Nanobody design against a DUF2249 domain-containing protein from Terasakiella

Target sequence: MTIKANNNYPCDGKIPEGWDLPELKDRVEIKDNCVFADLTGLSAPTPMVGTLKILEQLSTEQHFEGLYPHSPIQLFPHLNENGWSWEVLEKTPKGVTLKIFKESKTA

Starting nanobody, numbered sequentially along the chain: QVQLQESGGGLVQAGGSLRLSCKASGIIVSTNYMTWYRQAPGKERELVALIMRNGNTYTVDSVKGRFTISRDNVQNTVYLEMNNLKPEDTAVYYCNAFTLGGLVDYWGQGTQVTVSS

A model of the two together, with the target as the first chain:
Amino acid sequence: MTIKANNNYPCDGKIPEGWDLPELKDRVEIKDNCVFADLTGLSAPTPMVGTLKILEQLSTEQHFEGLYPHSPIQLFPHLNENGWSWEVLEKTPKGVTLKIFKESKTA
Amino acid sequence: QVQLQESGGGLVQAGGSLRLSCKASGIIVSTNYMTWYRQAPGKERELVALIMRNGNTYTVDSVKGRFTISRDNVQNTVYLEMNNLKPEDTAVYYCNAFTLGGLVDYWGQGTQVTVSS
């Protein structure tokens, strides 16, 4: 696994209609197949709930990148249980950027 | 059709207790992520509690130690037990479900909780 330096925000699109994510208002950007959320400044368990809601709504082609205030260790067992892979893209004083993805989503 | 129906709200004095219920149909509560949110007048809807599919529970700091989320898999119902209620807990409380493989959340219609001092 390789941490990608200094390019934390590959996505800059608008959130799709129908995504009712009150805890993530104004924090989500979507471009192509990448859904990004800036979760810094949120207290537990809000970053985890927001992450799970996004993952539940991802299409087969999409992946999620989350910027967390610290490593979201409580999230990892839930990712594993649901077949999600993850890798750390970057660690900085601002936080930890995590990529979460599946190789494929079964229909 | 998925439906979530909240009940159990009402008027209560500060320091009192209430138990909210969320009866689900069209989904199975034990195979979904179930949450409670609340919305006070003029404020945005905010997360209160979460119960995971494996039964682990989480609450936000403002209600930690006072509110408990739980579920009854036989009745297909999720609960929010609210103790030591404070006026700032006054809000409409909403049940929410993430469906497995779904495209959007499901929400109930809400139940009003009013805490008087």

All structures and binding outcomes here were computed, not measured.

1. Y58D replaced a CDR2 tyrosine that packed on the target's Pro45, Met48 and Gln74. The mutant was a poorer predicted binder, so the starting design remained the template. It could not be placed reliably on the target, perhaps because this template depended on the ring's packing.

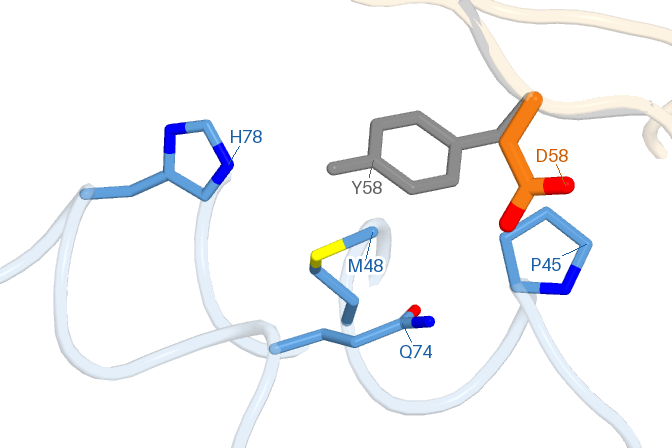
Y58D overlaid on the earlier pose near Pro45, Met48 and Gln74, with the old side chain gray, the new one orange and target residues blue. Throughout, dashed lines are the polar contacts of just the one model drawn; the text follows the consensus of the predictions, so the two can differ.

2. N54D changed a CDR2 residue that grazed the target's His78, and V104G a CDR3 residue with no lasting contact. Computed binding went up, and this mutant became the template. Asp54 still only grazed His78, while the Gly104 backbone hydrogen-bonded to the target's Glu56. Glycine's flexibility may have allowed that bond, but neither replacement was tested alone.

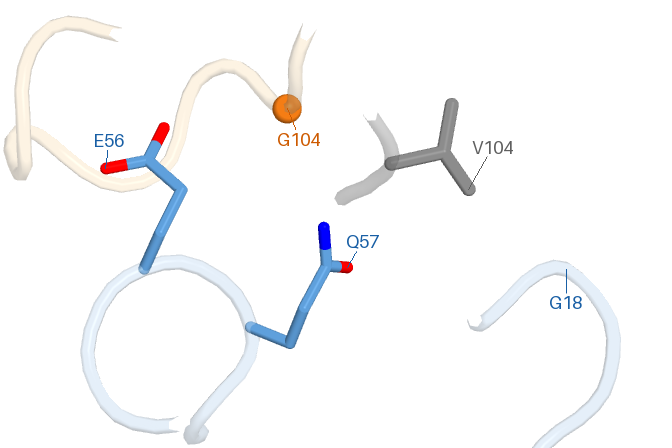
V104G near the target's Glu56 and Gln57.

3. Y58D was combined with T99S, L100I and L103G in CDR3. On the target, Tyr58 had covered Pro45 and Met48, Thr99 had brushed Glu56, and Leu100 had packed on Leu52, Leu55, Glu56 and Asn82. The backbones of Leu100 and Leu103 had hydrogen-bonded to Glu56. This mutant was a better predicted binder and became the template. Asp58 kept Pro45, Ile100 kept Leu52 and Asn82, and Ser99 and Gly103 only brushed Glu56. The binder's Tyr33 traded a hydrogen bond to Asn82 for packing on His78, and its Phe98 reached Val49. Repacking may have offset the lost contacts, though no single replacement could be credited.

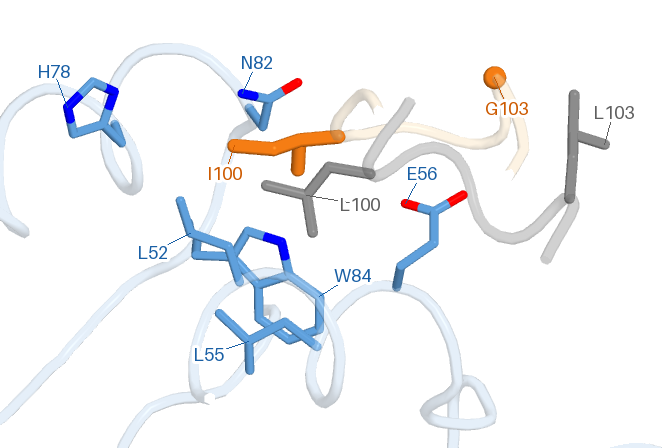
L100I and L103G beside the target's Leu52, Leu55, Glu56 and Asn82.

4. F98Y added a hydroxyl to a CDR3 ring lying on the target's helical Val49, Leu52 and Lys53. Computed binding went down, and the template stayed. Tyr98 lost Val49 and the binder's Tyr37 lost its hydrogen bond to Lys53, although the Ile100 backbone gained one to Glu56. A polar tip may have suited this largely nonpolar patch less well.

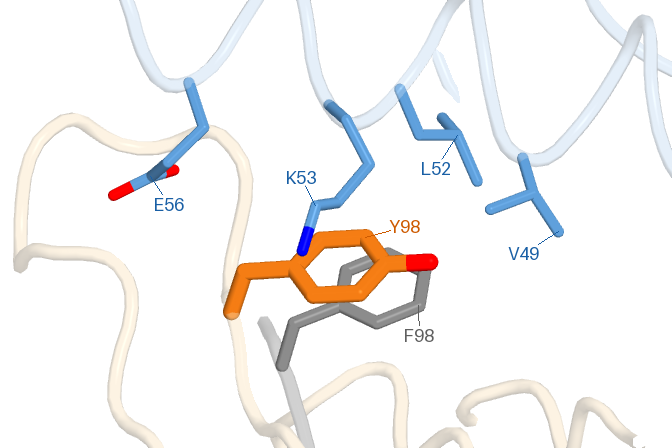
F98Y with the target's Val49, Leu52 and Lys53.

5. I100L restored leucine where isoleucine packed on the target's Leu52 and Asn82. Computed binding was essentially unchanged, and the template kept Ile100. Leucine held both contacts and added His78, suggesting that either aliphatic shape fitted.

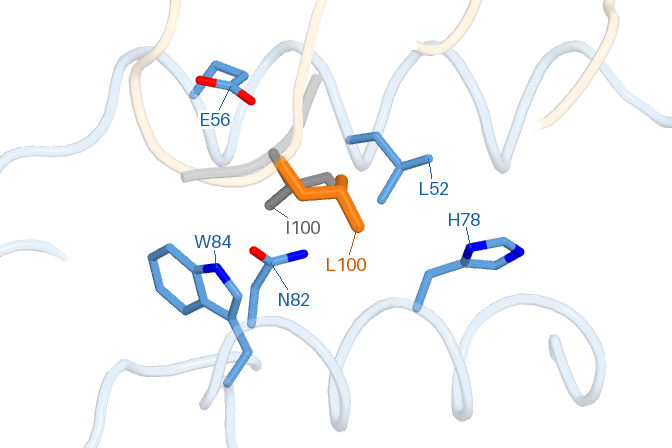
I100L among the target's Leu52, His78 and Asn82.

6. R53T removed a CDR2 arginine that formed a salt bridge with the target's Glu81. The result was a better predicted binder and the new template. Thr53 merely skimmed His78, but the binder's Arg45 paired with the target's Asp20 and Ile100 reached Leu55. Meanwhile, Tyr37 lost its bond to Lys53, and Phe98 left Val49. The benefit may have come from this redistribution of contacts.

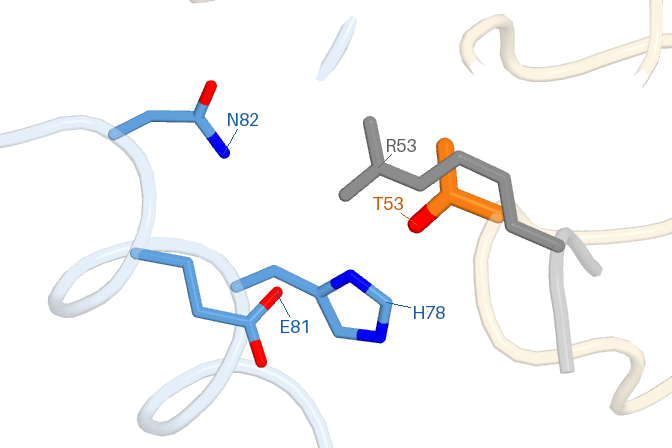
R53T near the target's His78 and Glu81.

7. D58G, S99Q, I100F and G103E came together. Asp58 had packed on the target's Pro45, and Ser99 and Gly103 had brushed Glu56. Ile100 had contacted Leu52, Leu55, Asn82 and Trp84, with a backbone hydrogen bond to Trp84. Computed binding fell, leaving the template in place. Phe100 kept the packing without that bond, Gly58 and Gln99 made only glancing contact, and Glu103 made no steady one. The binder's Phe98 and Gly101 engaged Glu56, but Arg45 lost Asp20. The lost polar contacts may have outweighed the gains.

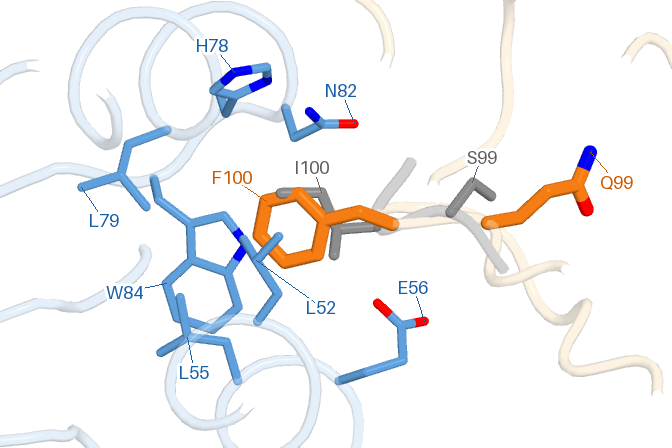
I100F and S99Q near the target's Leu52, Glu56 and Trp84, with the old binder overlaid on the new pose.

8. T59Y enlarged a CDR2 residue that skimmed the target's Ala44 and Pro45. D105E lengthened a CDR3 acid that paired with the target's Lys53, close to Glu56. The mutant was a poorer predicted binder and was dropped. Tyr59 added no packing. Glu105 kept the salt bridge but now also approached the target's Asp20, and the binder's Glu44 lost its bridge to Lys25. Added repulsion was a plausible cause, though not an isolated one.

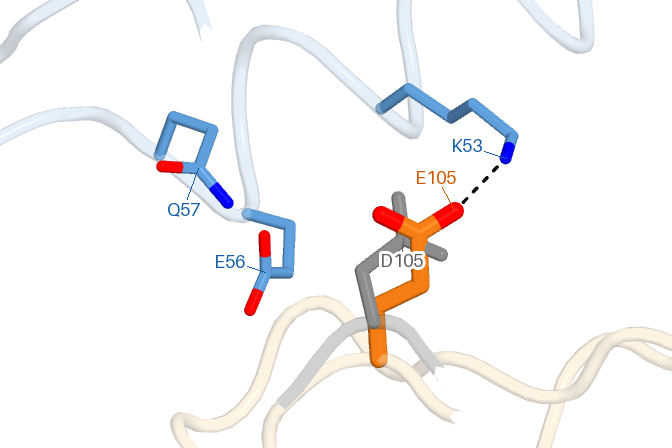
D105E beside the target's Lys53 and Glu56.

9. D105H alone removed the acid paired with the target's Lys53. Computed binding went down sharply, and Asp105 was retained. Histidine packed on the lysine without a salt bridge, suggesting that this charge pair was worth more than relief from nearby Glu56.

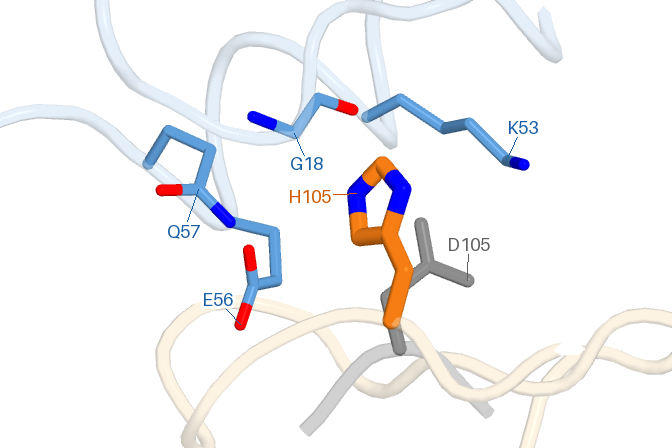
D105H near the target's Lys53 and Glu56.

10. Y33R replaced a CDR1 tyrosine that packed on the target's Leu52 and His78 and hydrogen-bonded to His78. This was a far poorer predicted binder, and the template stood. No dependable pose emerged. A flexible, charged chain probably could not stand in for the flat ring.

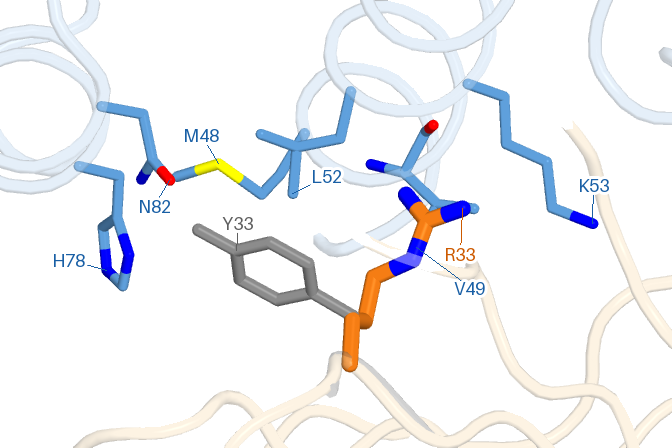
Y33R overlaid on the earlier pose, with the target's Leu52 and His78.

11. D58W put a large ring where aspartate touched the target's Pro45. Computed binding declined, so Asp58 stayed. Trp58 spread over the target's Ala44, Pro45, Met48 and Gln74, but the binder's Arg45 lost its bridge to Asp20. Extra packing here may have come at the expense of the fit elsewhere.

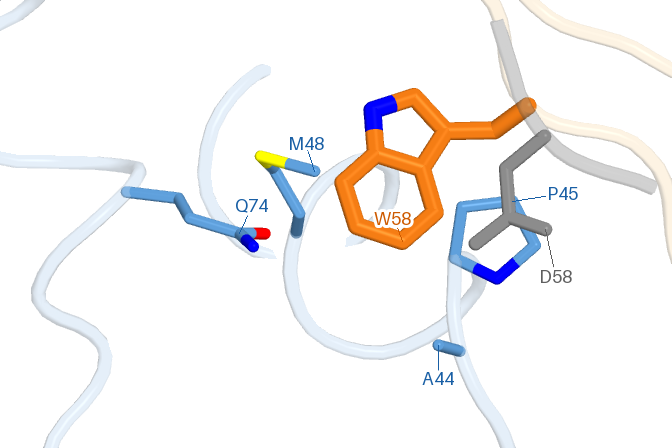
D58W with the target's Ala44, Pro45, Met48 and Gln74.

12. M52T shortened a CDR2 methionine lying on the target's Met48 and His78, while D58I replaced the aspartate against Pro45. The pair made a poorer predicted binder and was not kept. Thr52 held only His78, and Ile58 added Ala44. The binder's Phe98 regained Val49, but Ile100 lost Leu55. Methionine's reach may have been missed, although its replacement was not tested separately.

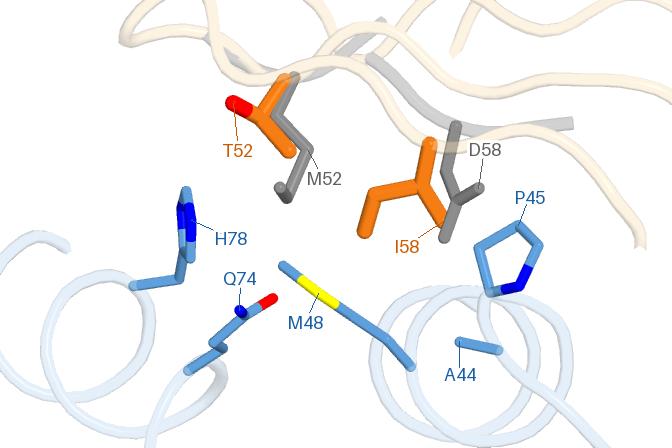
D58I and M52T near the target's Pro45, Met48 and His78.

13. Y33Q offered a neutral amide in place of the ring on the target's Leu52 and His78. Computed binding dropped steeply, and the template was unchanged. The pose was again uncertain. Since glutamine is uncharged and can hydrogen-bond, the missing ring seemed the likelier problem.

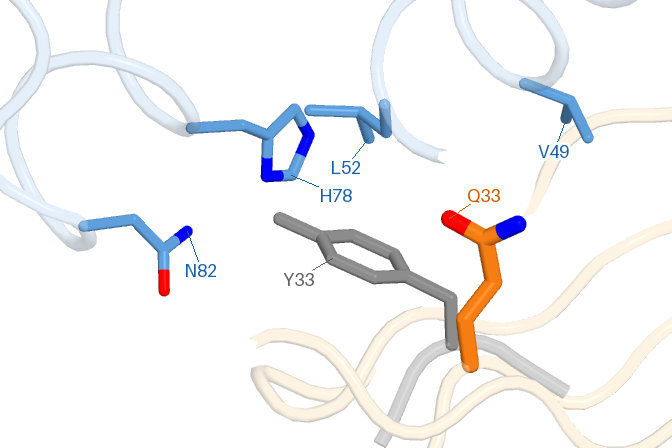
Y33Q near the target's Leu52 and His78.

14. Y33N, M52D, D54S and D105T were combined. On the target, Tyr33 had held Leu52 and His78, Met52 had covered Met48 and His78, Asp54 had grazed His78, and Asp105 had paired with Lys53. The mutant was a much poorer predicted binder and was discarded. Its pose shifted: Asn33 only brushed the tyrosine's partners, Asp52 kept just His78, and Ser54 and Thr105 had no steady contacts. The binder's Arg45 lost Asp20 and Ile100 lost Leu55, while Phe98 gained Val49. Removing both Tyr33 and Asp105, each costly to replace alone, probably contributed.

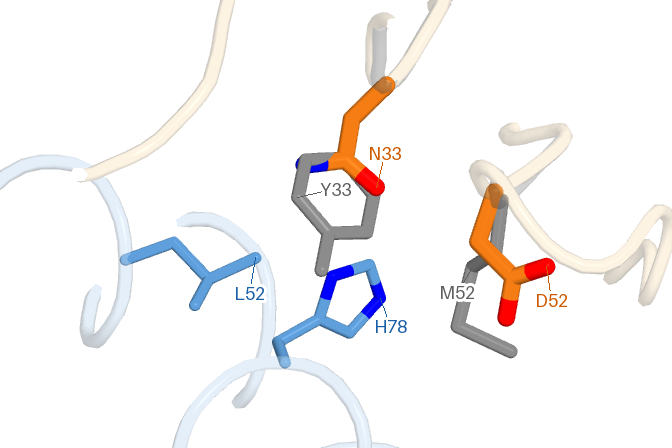
Y33N and M52D by the target's Leu52 and His78, with the old binder overlaid on the new pose.

15. T57S trimmed a methyl group from a CDR2 residue with no stable target contact. Computed binding went up, and the mutant became the template. Ser57 made no steady contact either, although the binder's Phe98 gained packing on the target's Glu56. The contacts did not clearly explain the gain.

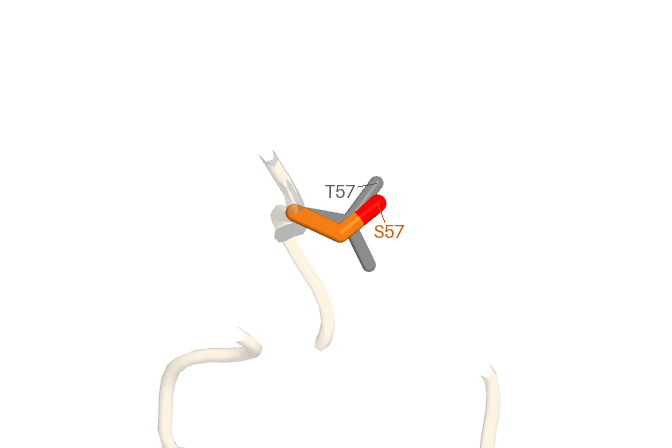
T57S, with no target residue close enough to draw.

16. N96W and S99H altered CDR3, where Asn96 hydrogen-bonded to the target's Lys53 and Ser99 brushed Glu56. Computed binding fell a long way, and neither was kept. Trp96 packed on Lys53, and His99 skimmed Glu56 and Asn82. The binder's Tyr37 regained its bond to Lys53, but Asp105 lost its salt bridge and Ile100 lost Leu55. The added bulk may have disrupted the polar contacts around the lysine.

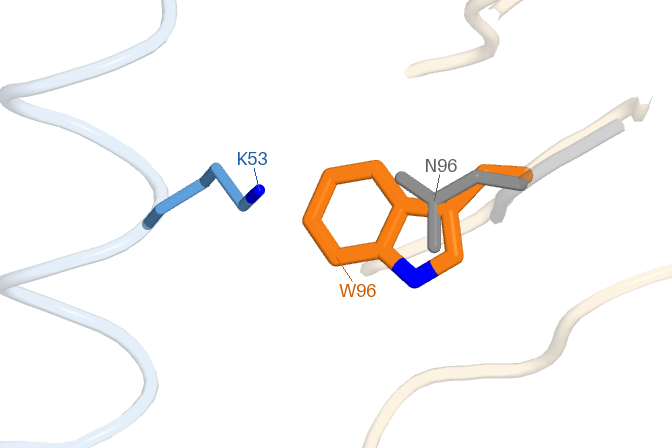
N96W beside the target's Lys53.

The best design was mutant 15, a far better predicted binder than the start, with a confidently modelled interface. It carried R53T, N54D, T57S, Y58D, T99S, L100I, L103G and V104G.

Final sequence: QVQLQESGGGLVQAGGSLRLSCKASGIIVSTNYMTWYRQAPGKERELVALIMTDGNSDTVDSVKGRFTISRDNVQNTVYLEMNNLKPEDTAVYYCNAFSIGGGGDYWGQGTQVTVSS

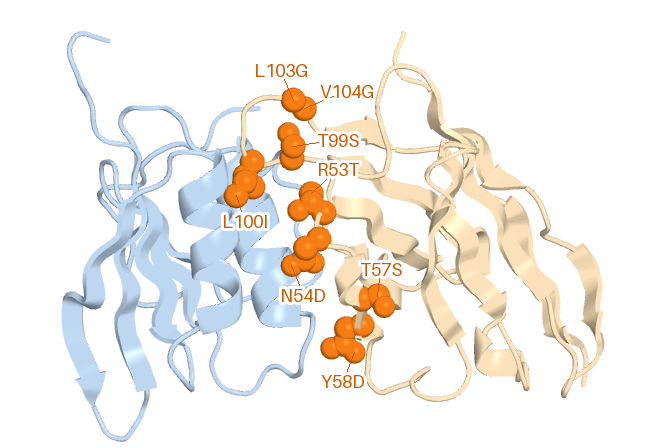
The final complex, with the target pale blue, the binder pale orange and side chains differing from the start as orange spheres.

The predictions favored nonpolar packing on the target's helices, flanked by matched charges. The binder's Tyr33 supplied a ring against Leu52 and His78, Phe98 did better than tyrosine beside Leu52 and Lys53, and position 100 accepted isoleucine or leucine. Met52 covered the target's Met48, with Leu47 and Leu50 on Val49. The target's Lys53 was best served by the short acid Asp105 and the small amide Asn96. Framework Tyr37, Glu44 and Arg45, never replaced, met the target's loop residues Glu23, Lys25 and Asp20, respectively.

On the binder, the predictions also favored threonine over arginine at 53 and serine over threonine at 57, while Asp58 succeeded only alongside other changes. They argued against losing the ring at 33 or the charge at 105, against tryptophan at 58, and, less certainly, against added bulk at 96 and 99.